An antibody Fv against bacterial Immunity protein 53

The starting design was an antibody Fv that lay across the strands and loops of a bacterial target, Immunity protein 53, with both VH and VL in contact.

Target: MNKKWETYNPQWIVDIAKEQIPDKPEIIAALSKCIKAKIESRAYIYFVNGDNPNEPNSEWQFEENIMLEDKKNGTIVLDVLKENKIGGVEFLKYLK

Starting design: VH: QITLKESGPTLVKPTQTLTLTCTFSGFSLNPPHSIVSWIRQPPGKALEWLASIRGGDHKDYNPSLKSRLTVTKDTSKNQVVLTMTNMDPVDTATYYCARQVFAIPLYWGQGTLVTVSS VL: DIQMTQSPSSLSTSVGDRVTITCRASQDIRSAVAWYQQKPGKAPKLLIYDASIQWSGVASRFSGSGSGTDFTFTISSLQPEDVATYFCQQYYKYPLTFGQGTKLEIK

Predicted structure:
Amino acid sequence: MNKKWETYNPQWIVDIAKEQIPDKPEIIAALSKCIKAKIESRAYIYFVNGDNPNEPNSEWQFEENIMLEDKKNGTIVLDVLKENKIGGVEFLKYLK
Amino acid sequence: QITLKESGPTLVKPTQTLTLTCTFSGFSLNPPHSIVSWIRQPPGKALEWLASIRGGDHKDYNPSLKSRLTVTKDTSKNQVVLTMTNMDPVDTATYYCARQVFAIPLYWGQGTLVTVSS
Amino acid sequence: DIQMTQSPSSLSTSVGDRVTITCRASQDIRSAVAWYQQKPGKAPKLLIYDASIQWSGVASRFSGSGSGTDFTFTISSLQPEDVATYFCQQYYKYPLTFGQGTKLEIK
Repeated sequence: MNKKWETYNPQWIVDIAKEQIPDKPEIIAALSKCIKAKIESRAYIYFVNGDNPNEPNSEWQFEENIMLEDKKNGTIVLDVLKENKIGGVEFLKYLK
Repeated sequence: QITLKESGPTLVKPTQTLTLTCTFSGFSLNPPHSIVSWIRQPPGKALEWLASIRGGDHKDYNPSLKSRLTVTKDTSKNQVVLTMTNMDPVDTATYYCARQVFAIPLYWGQGTLVTVSS
Repeated sequence: DIQMTQSPSSLSTSVGDRVTITCRASQDIRSAVAWYQQKPGKAPKLLIYDASIQWSGVASRFSGSGSGTDFTFTISSLQPEDVATYFCQQYYKYPLTFGQGTKLEIK
């Protein structure tokens, strides 16, 4: 099964981040730029290519996780990368 | 099916270095959000998280033990290795590896009892 | 480090009884708590995560509630196979920390 990068509307994540982490405007700004996504599964969406993560020259350079609460999707986890990028979103509701 | 199994010595002398291997199947450590963790449990006591390693070789260590711990991986063999230096009788415990999703250990190995004594 | 204080440390009750176990976090951890069952000689099994979400395949008699610092785990009607040690885990921030456990026995 081949997954591909598609246009994505991140506004729902941006909105809950403004409410829950207003002290982190750089993360909120990075979320607003997540307009292309690769849907890996119900439990995970990529915003940055996750191949060869944390290797030299990889876009994916992990920094931290941030938890957010969404009414529809439940608890979600942002994979925050260095250089103000968002790597992806984990949906705890669909853990397997 | 996801499975994990710990292997290594069951008896270690004080001051020696412990090396444990976690061999797993049913998932890959290649994705950046795929995590294996090491957790130990002294007999009759609470579980203690030791370390986690995620895809791309990102590691987190329990700060109380960080100077003694090293975790590495071999993705071609589906293995994660824990090294713990300067073992002491207080380190006697059952050592588990687990598949961790986000920060929740979901699938656990059976554990291996490591006894540290003269 | 976030401490998880669990009570009671042990509990003896009858089949069919309602069992309640509590955990208190040393700081606000929102809903970032999981509950595990551990039988002697066995690895822990996840029962509840995100304070109240049942893990896949977990019997409906097991439930959880709470947010912030105070969390409750409940067995609605105790069964003989539920004899085990139960403990909570916070995953709000590293290091991951666990409660000391509650040993549950049948009278």

Numbering runs sequentially along each chain, with no antibody scheme. Binder residues carry VH or VL; all others are the target's.

At one end, VH Pro32 nestled among Tyr46, Gly50, Pro53 and Trp60. In the middle, VH Phe102 lay against Asn65, Met67, Val77 and Leu92, while VL Tyr49 and VL Trp55 met the target's C-terminal tail. All structures and outcomes here were computed, with each verdict coming from a prediction and none from an experiment.

We began with VL D50R in CDR-L2. The aspartate hydrogen-bonded to Thr75 and sat near the similarly charged Glu69. Under this mutation, predicted binding was far worse. The arginine formed a salt bridge with Glu69 but left Thr75, and several VH contacts disappeared. Fitting so long a side chain here may have disturbed the wider interface.

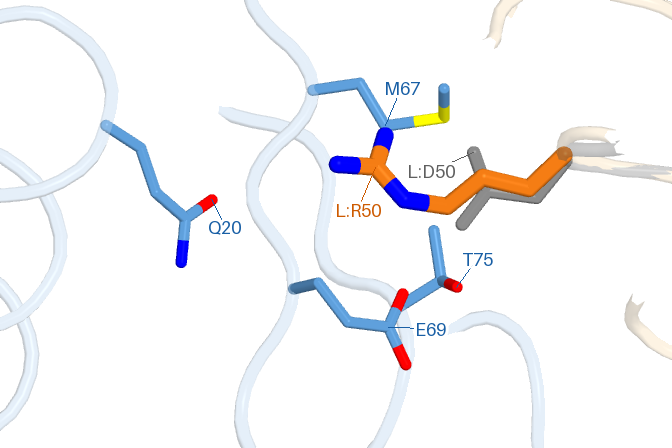
VL D50R near Met67, Glu69 and Thr75, with the old side chain in gray overlaid on the new pose, the new one in orange and target residues in blue. In every panel, a dashed line is a polar contact in that particular model; the text follows the consensus of the predictions, so the two can differ.

VH N30F replaced a CDR-H1 asparagine that only grazed Pro53. In this variant, the modelled interaction was greatly weakened. The phenylalanine found no lasting partner, and contacts with Tyr46, Met67 and Leu92 were lost elsewhere, so the asparagine may have been supporting the loop's shape.

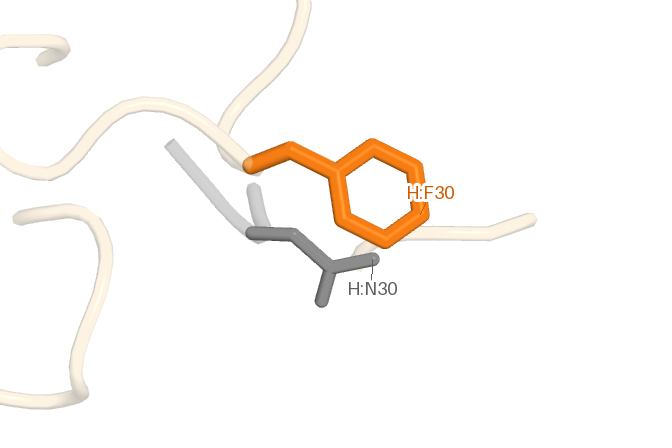
VH N30F, with no target residue near enough to show.

The next design paired VH G56R with VH F102I. The glycine skimmed Pro53 and Asn54, and the phenylalanine covered the central patch. Following these mutations, the binder was expected to bind far less tightly. The arginine made a salt bridge with Glu55, while the isoleucine no longer reached Met67. Losing either the broad ring or the glycine's flexibility could have been responsible.

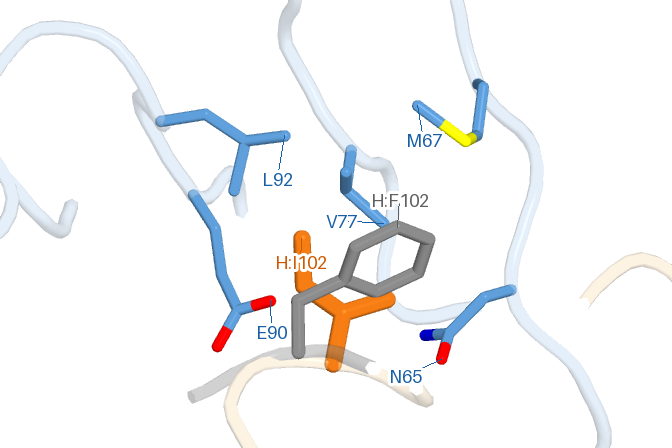
VH F102I among Asn65, Met67, Val77 and Leu92.

Then came VH L106T with VL Y91F. The CDR-H3 leucine rested on Leu95, and the CDR-L3 tyrosine brushed Met67 and Leu92. The pair seemed to leave predicted affinity higher, and this design became the baseline. VL Phe91 settled against Leu92, VH Thr106 made no stable contact, and VH Arg99 gained a hydrogen bond to the Lys96 backbone. A less polar ring plausibly suited Leu92, although neither mutation was tested alone.

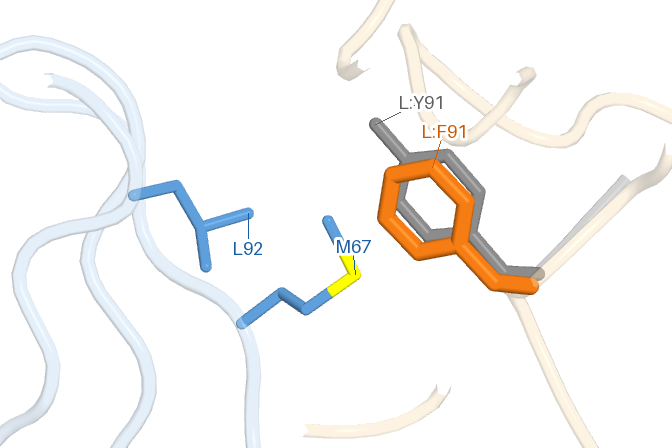
VL Y91F beside Met67 and Leu92.

VH P32G and VL S31D changed the proline seated by Tyr46 and Trp60, and a CDR-L1 serine now lightly touching Glu69 and Thr75. This variant was predicted to bind far worse. Glycine kept only glancing contacts, and the aspartate put negative charge beside Glu69. Lost packing and repulsion may both have contributed.

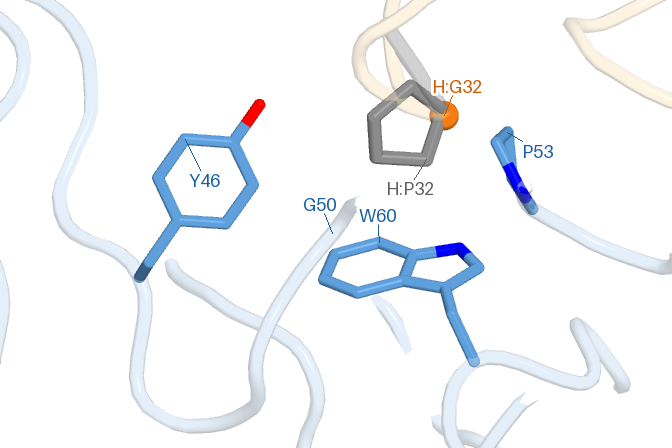
VH P32G with Tyr46, Gly50, Pro53 and Trp60.

VL D50L replaced the aspartate hydrogen-bonded to Thr75. Under this mutation, predicted binding was essentially unaffected, and the baseline stayed. Leucine lay against Thr75 and Leu92, while VL Phe91 lost its hold on Leu92. New packing perhaps offset the losses, which suggests that arginine's trouble here went beyond a missing hydrogen bond.

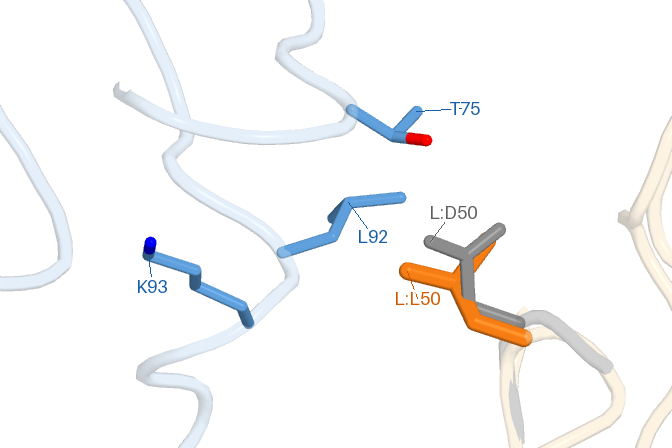
VL D50L near Thr75, Leu92 and Lys93.

In CDR-H2, VH G56Y and VH H58Q changed the glycine near Pro53 and a histidine resting on Phe62. In this variant, the computed interaction was much weakened. Tyrosine met Pro53 and glutamine kept Phe62, but the backbone hydrogen bond from VH Gly55 to Asn54 vanished. The turn may need glycine at VH 56, though both replacements came with a second mutation.

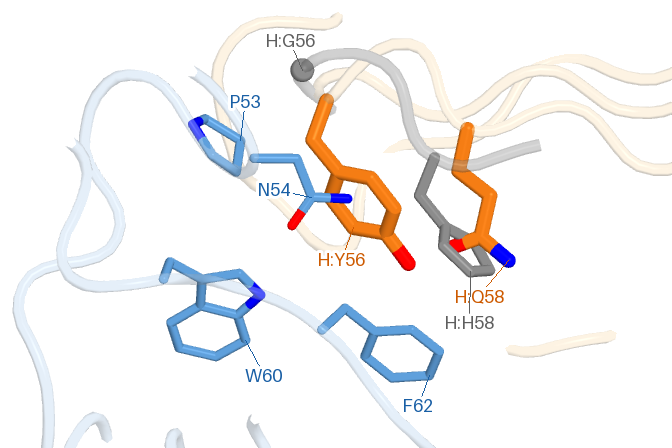
VH G56Y and VH H58Q with Pro53, Asn54, Trp60 and Phe62.

VL S31R altered the serine at the edge of Glu69 and Thr75. Following it, the binder was expected to hold about as tightly as the baseline, which was retained. Arginine added a salt bridge to Glu69 and a hydrogen bond to Thr75. The cost of ordering and desolvating it may have cancelled those gains.

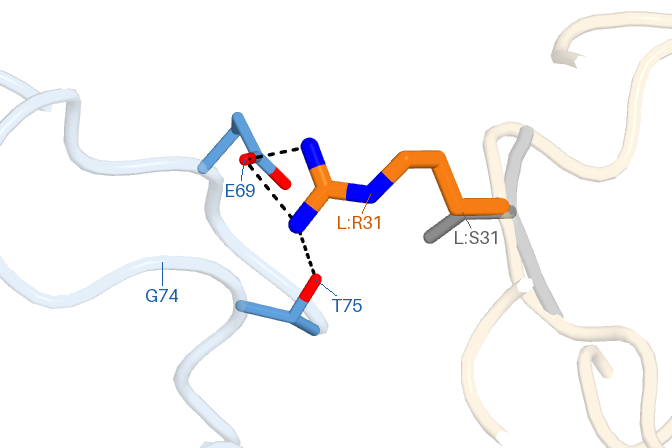
VL S31R near Glu69, Gly74 and Thr75.

VL S31Q put a neutral amide in place of that same lightly engaged serine. It appeared to leave predicted affinity where it was, and was not kept. Glutamine also just brushed Glu69 and Thr75, consistent with a peripheral position.

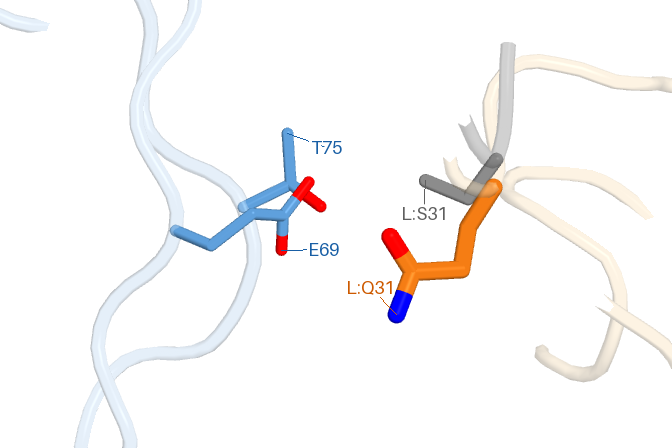
VL S31Q beside Glu69 and Thr75.

VH V101L lengthened a CDR-H3 valine that leaned on Leu95. This variant was predicted to bind better and became the baseline. Leucine kept that contact, and VH Tyr107 returned to Lys96 as the VH Arg99 hydrogen bond dropped away. The extra reach probably gave a snugger hydrophobic fit.

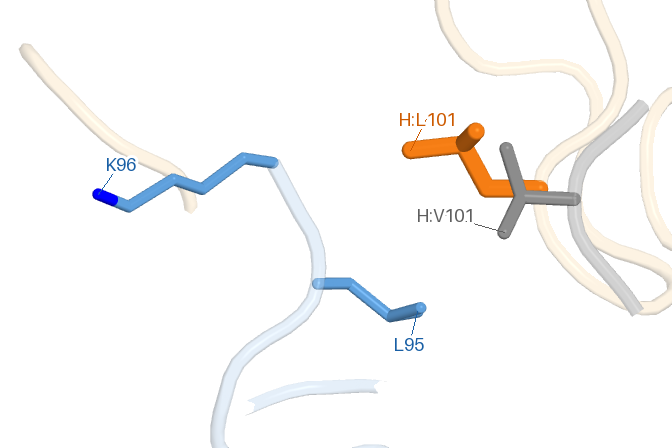
VH V101L with Leu95 and Lys96.

VH F102Y added a hydroxyl to the ring then lying on Asn65, Val77 and Leu92. Under this mutation, modelled binding was about unchanged, so phenylalanine stayed. Tyrosine held those partners and reached Met67, while VH Tyr107 left Lys96. The patch apparently accepted either ring.

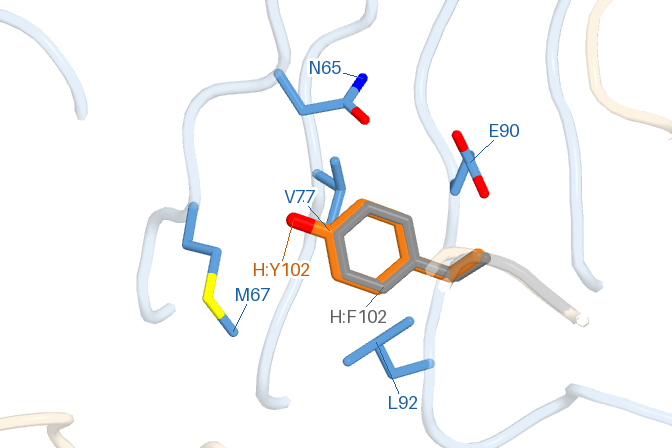
VH F102Y among Asn65, Met67, Val77 and Leu92.

VH P32Y came with VH D57A. The proline occupied its niche by Tyr46, and the aspartate grazed Pro53 and Asn54. In this variant, the predicted interaction was sharply weakened. Tyrosine traded Tyr46 and Gly50 for Phe62 and Asp79, and VH Arg54 lost Phe62, while alanine remained marginal. The ring was perhaps too large for the niche, though the alanine may share the blame.

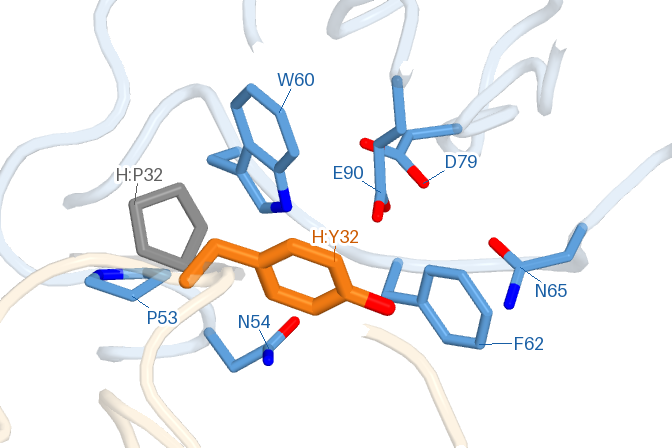
VH P32Y with Pro53, Trp60, Phe62 and Asp79.

VH G55S and VH L101Q changed the glycine bonded to Asn54 and the leucine on Leu95. Following both, the binder was expected to bind about as tightly, and neither was carried forward. Serine preserved the backbone bond and met Pro53. Glutamine still lay along Leu95 and hydrogen-bonded to the Lys96 backbone, so reach may matter here as much as hydrophobicity.

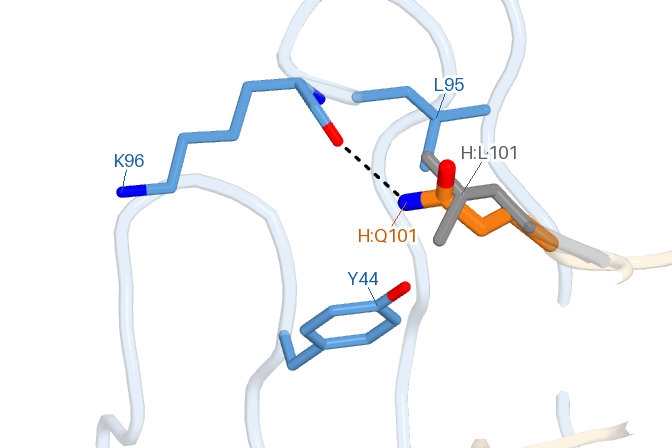
VH L101Q near Tyr44, Leu95 and Lys96.

VL Y49W enlarged a framework tyrosine that touched Leu92 and Leu95 and hydrogen-bonded to the Leu92 backbone. It seemed to leave computed affinity unchanged, and tyrosine stayed. Tryptophan gave up Leu92 but lay against Lys93 and Leu95, its broad face presumably compensating.

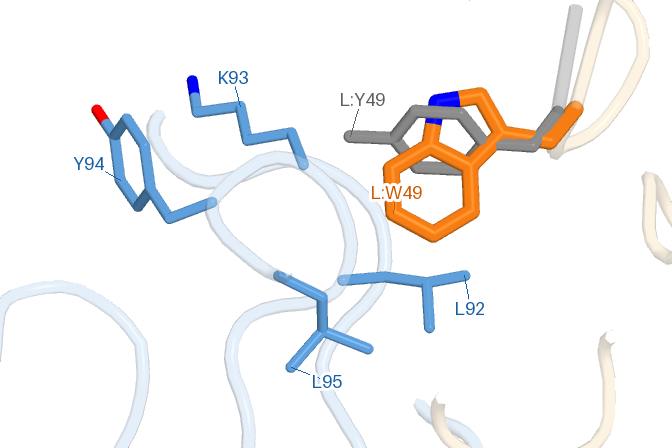
VL Y49W alongside Leu92, Lys93, Tyr94 and Leu95.

VL Y49E put an acid in place of that tyrosine on Leu92 and Leu95. This variant was predicted to bind worse. Glutamate scarcely reached Leu92, and VL Trp55 lost Leu95 and Lys96. A carboxylate was probably poor cover for two leucines that suited an aromatic neighbour.

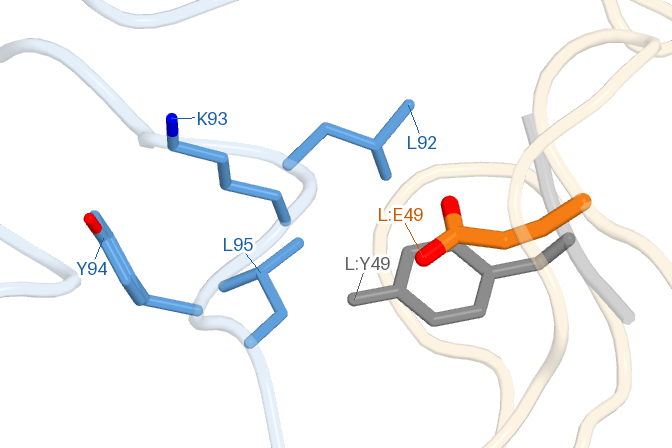
VL Y49E alongside Leu92, Lys93, Tyr94 and Leu95.

VH A103R changed a CDR-H3 alanine with no persistent target contact. Under this mutation, predicted binding was better, and it was kept. Arginine only skimmed Asn65 and Met67, while VH Arg99 regained the Lys96 backbone and VH Tyr107 left that residue. These contacts do not clearly explain the gain.

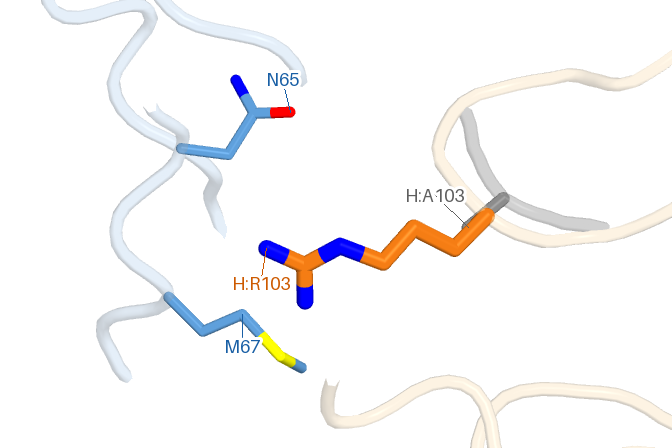
VH A103R near Asn65 and Met67.

That design was the best overall, carrying VH V101L, VH A103R, VH L106T and VL Y91F. It was predicted to bind far better than the start, with a confidently modelled interface.

Final design: VH: QITLKESGPTLVKPTQTLTLTCTFSGFSLNPPHSIVSWIRQPPGKALEWLASIRGGDHKDYNPSLKSRLTVTKDTSKNQVVLTMTNMDPVDTATYYCARQLFRIPTYWGQGTLVTVSS VL: DIQMTQSPSSLSTSVGDRVTITCRASQDIRSAVAWYQQKPGKAPKLLIYDASIQWSGVASRFSGSGSGTDFTFTISSLQPEDVATYFCQQFYKYPLTFGQGTKLEIK

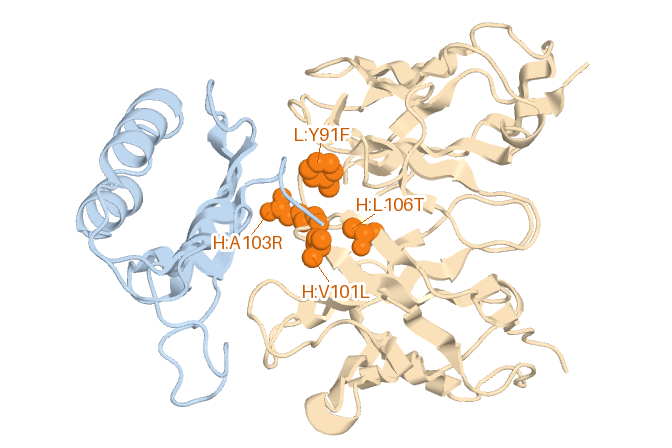
The whole final complex, with the target in pale blue, the binder in pale orange and side chains that differ from the start as orange spheres.

So what did this target want? The predictions favored a compact proline at VH 32 against Tyr46 and Trp60, and an aromatic ring at VH 102 over Val77 and Leu92. Along the tail they favored an aromatic at VL 49, supported by VL Trp55, and leucine over valine at VH 101. They also preferred arginine at VH 103 and, as a pair, VL Phe91 with VH Thr106.

They argued against arginine at VL 50, glutamate at VL 49 and phenylalanine at VH 30. Less certainly, because the mutations were paired, they disfavored replacing VH Pro32, adding bulk at VH 56, removing the ring at VH 102 and placing an acid at VL 31. No design with a new salt bridge improved, so the predictions favored securing the close nonpolar fit before reaching for the target's charges.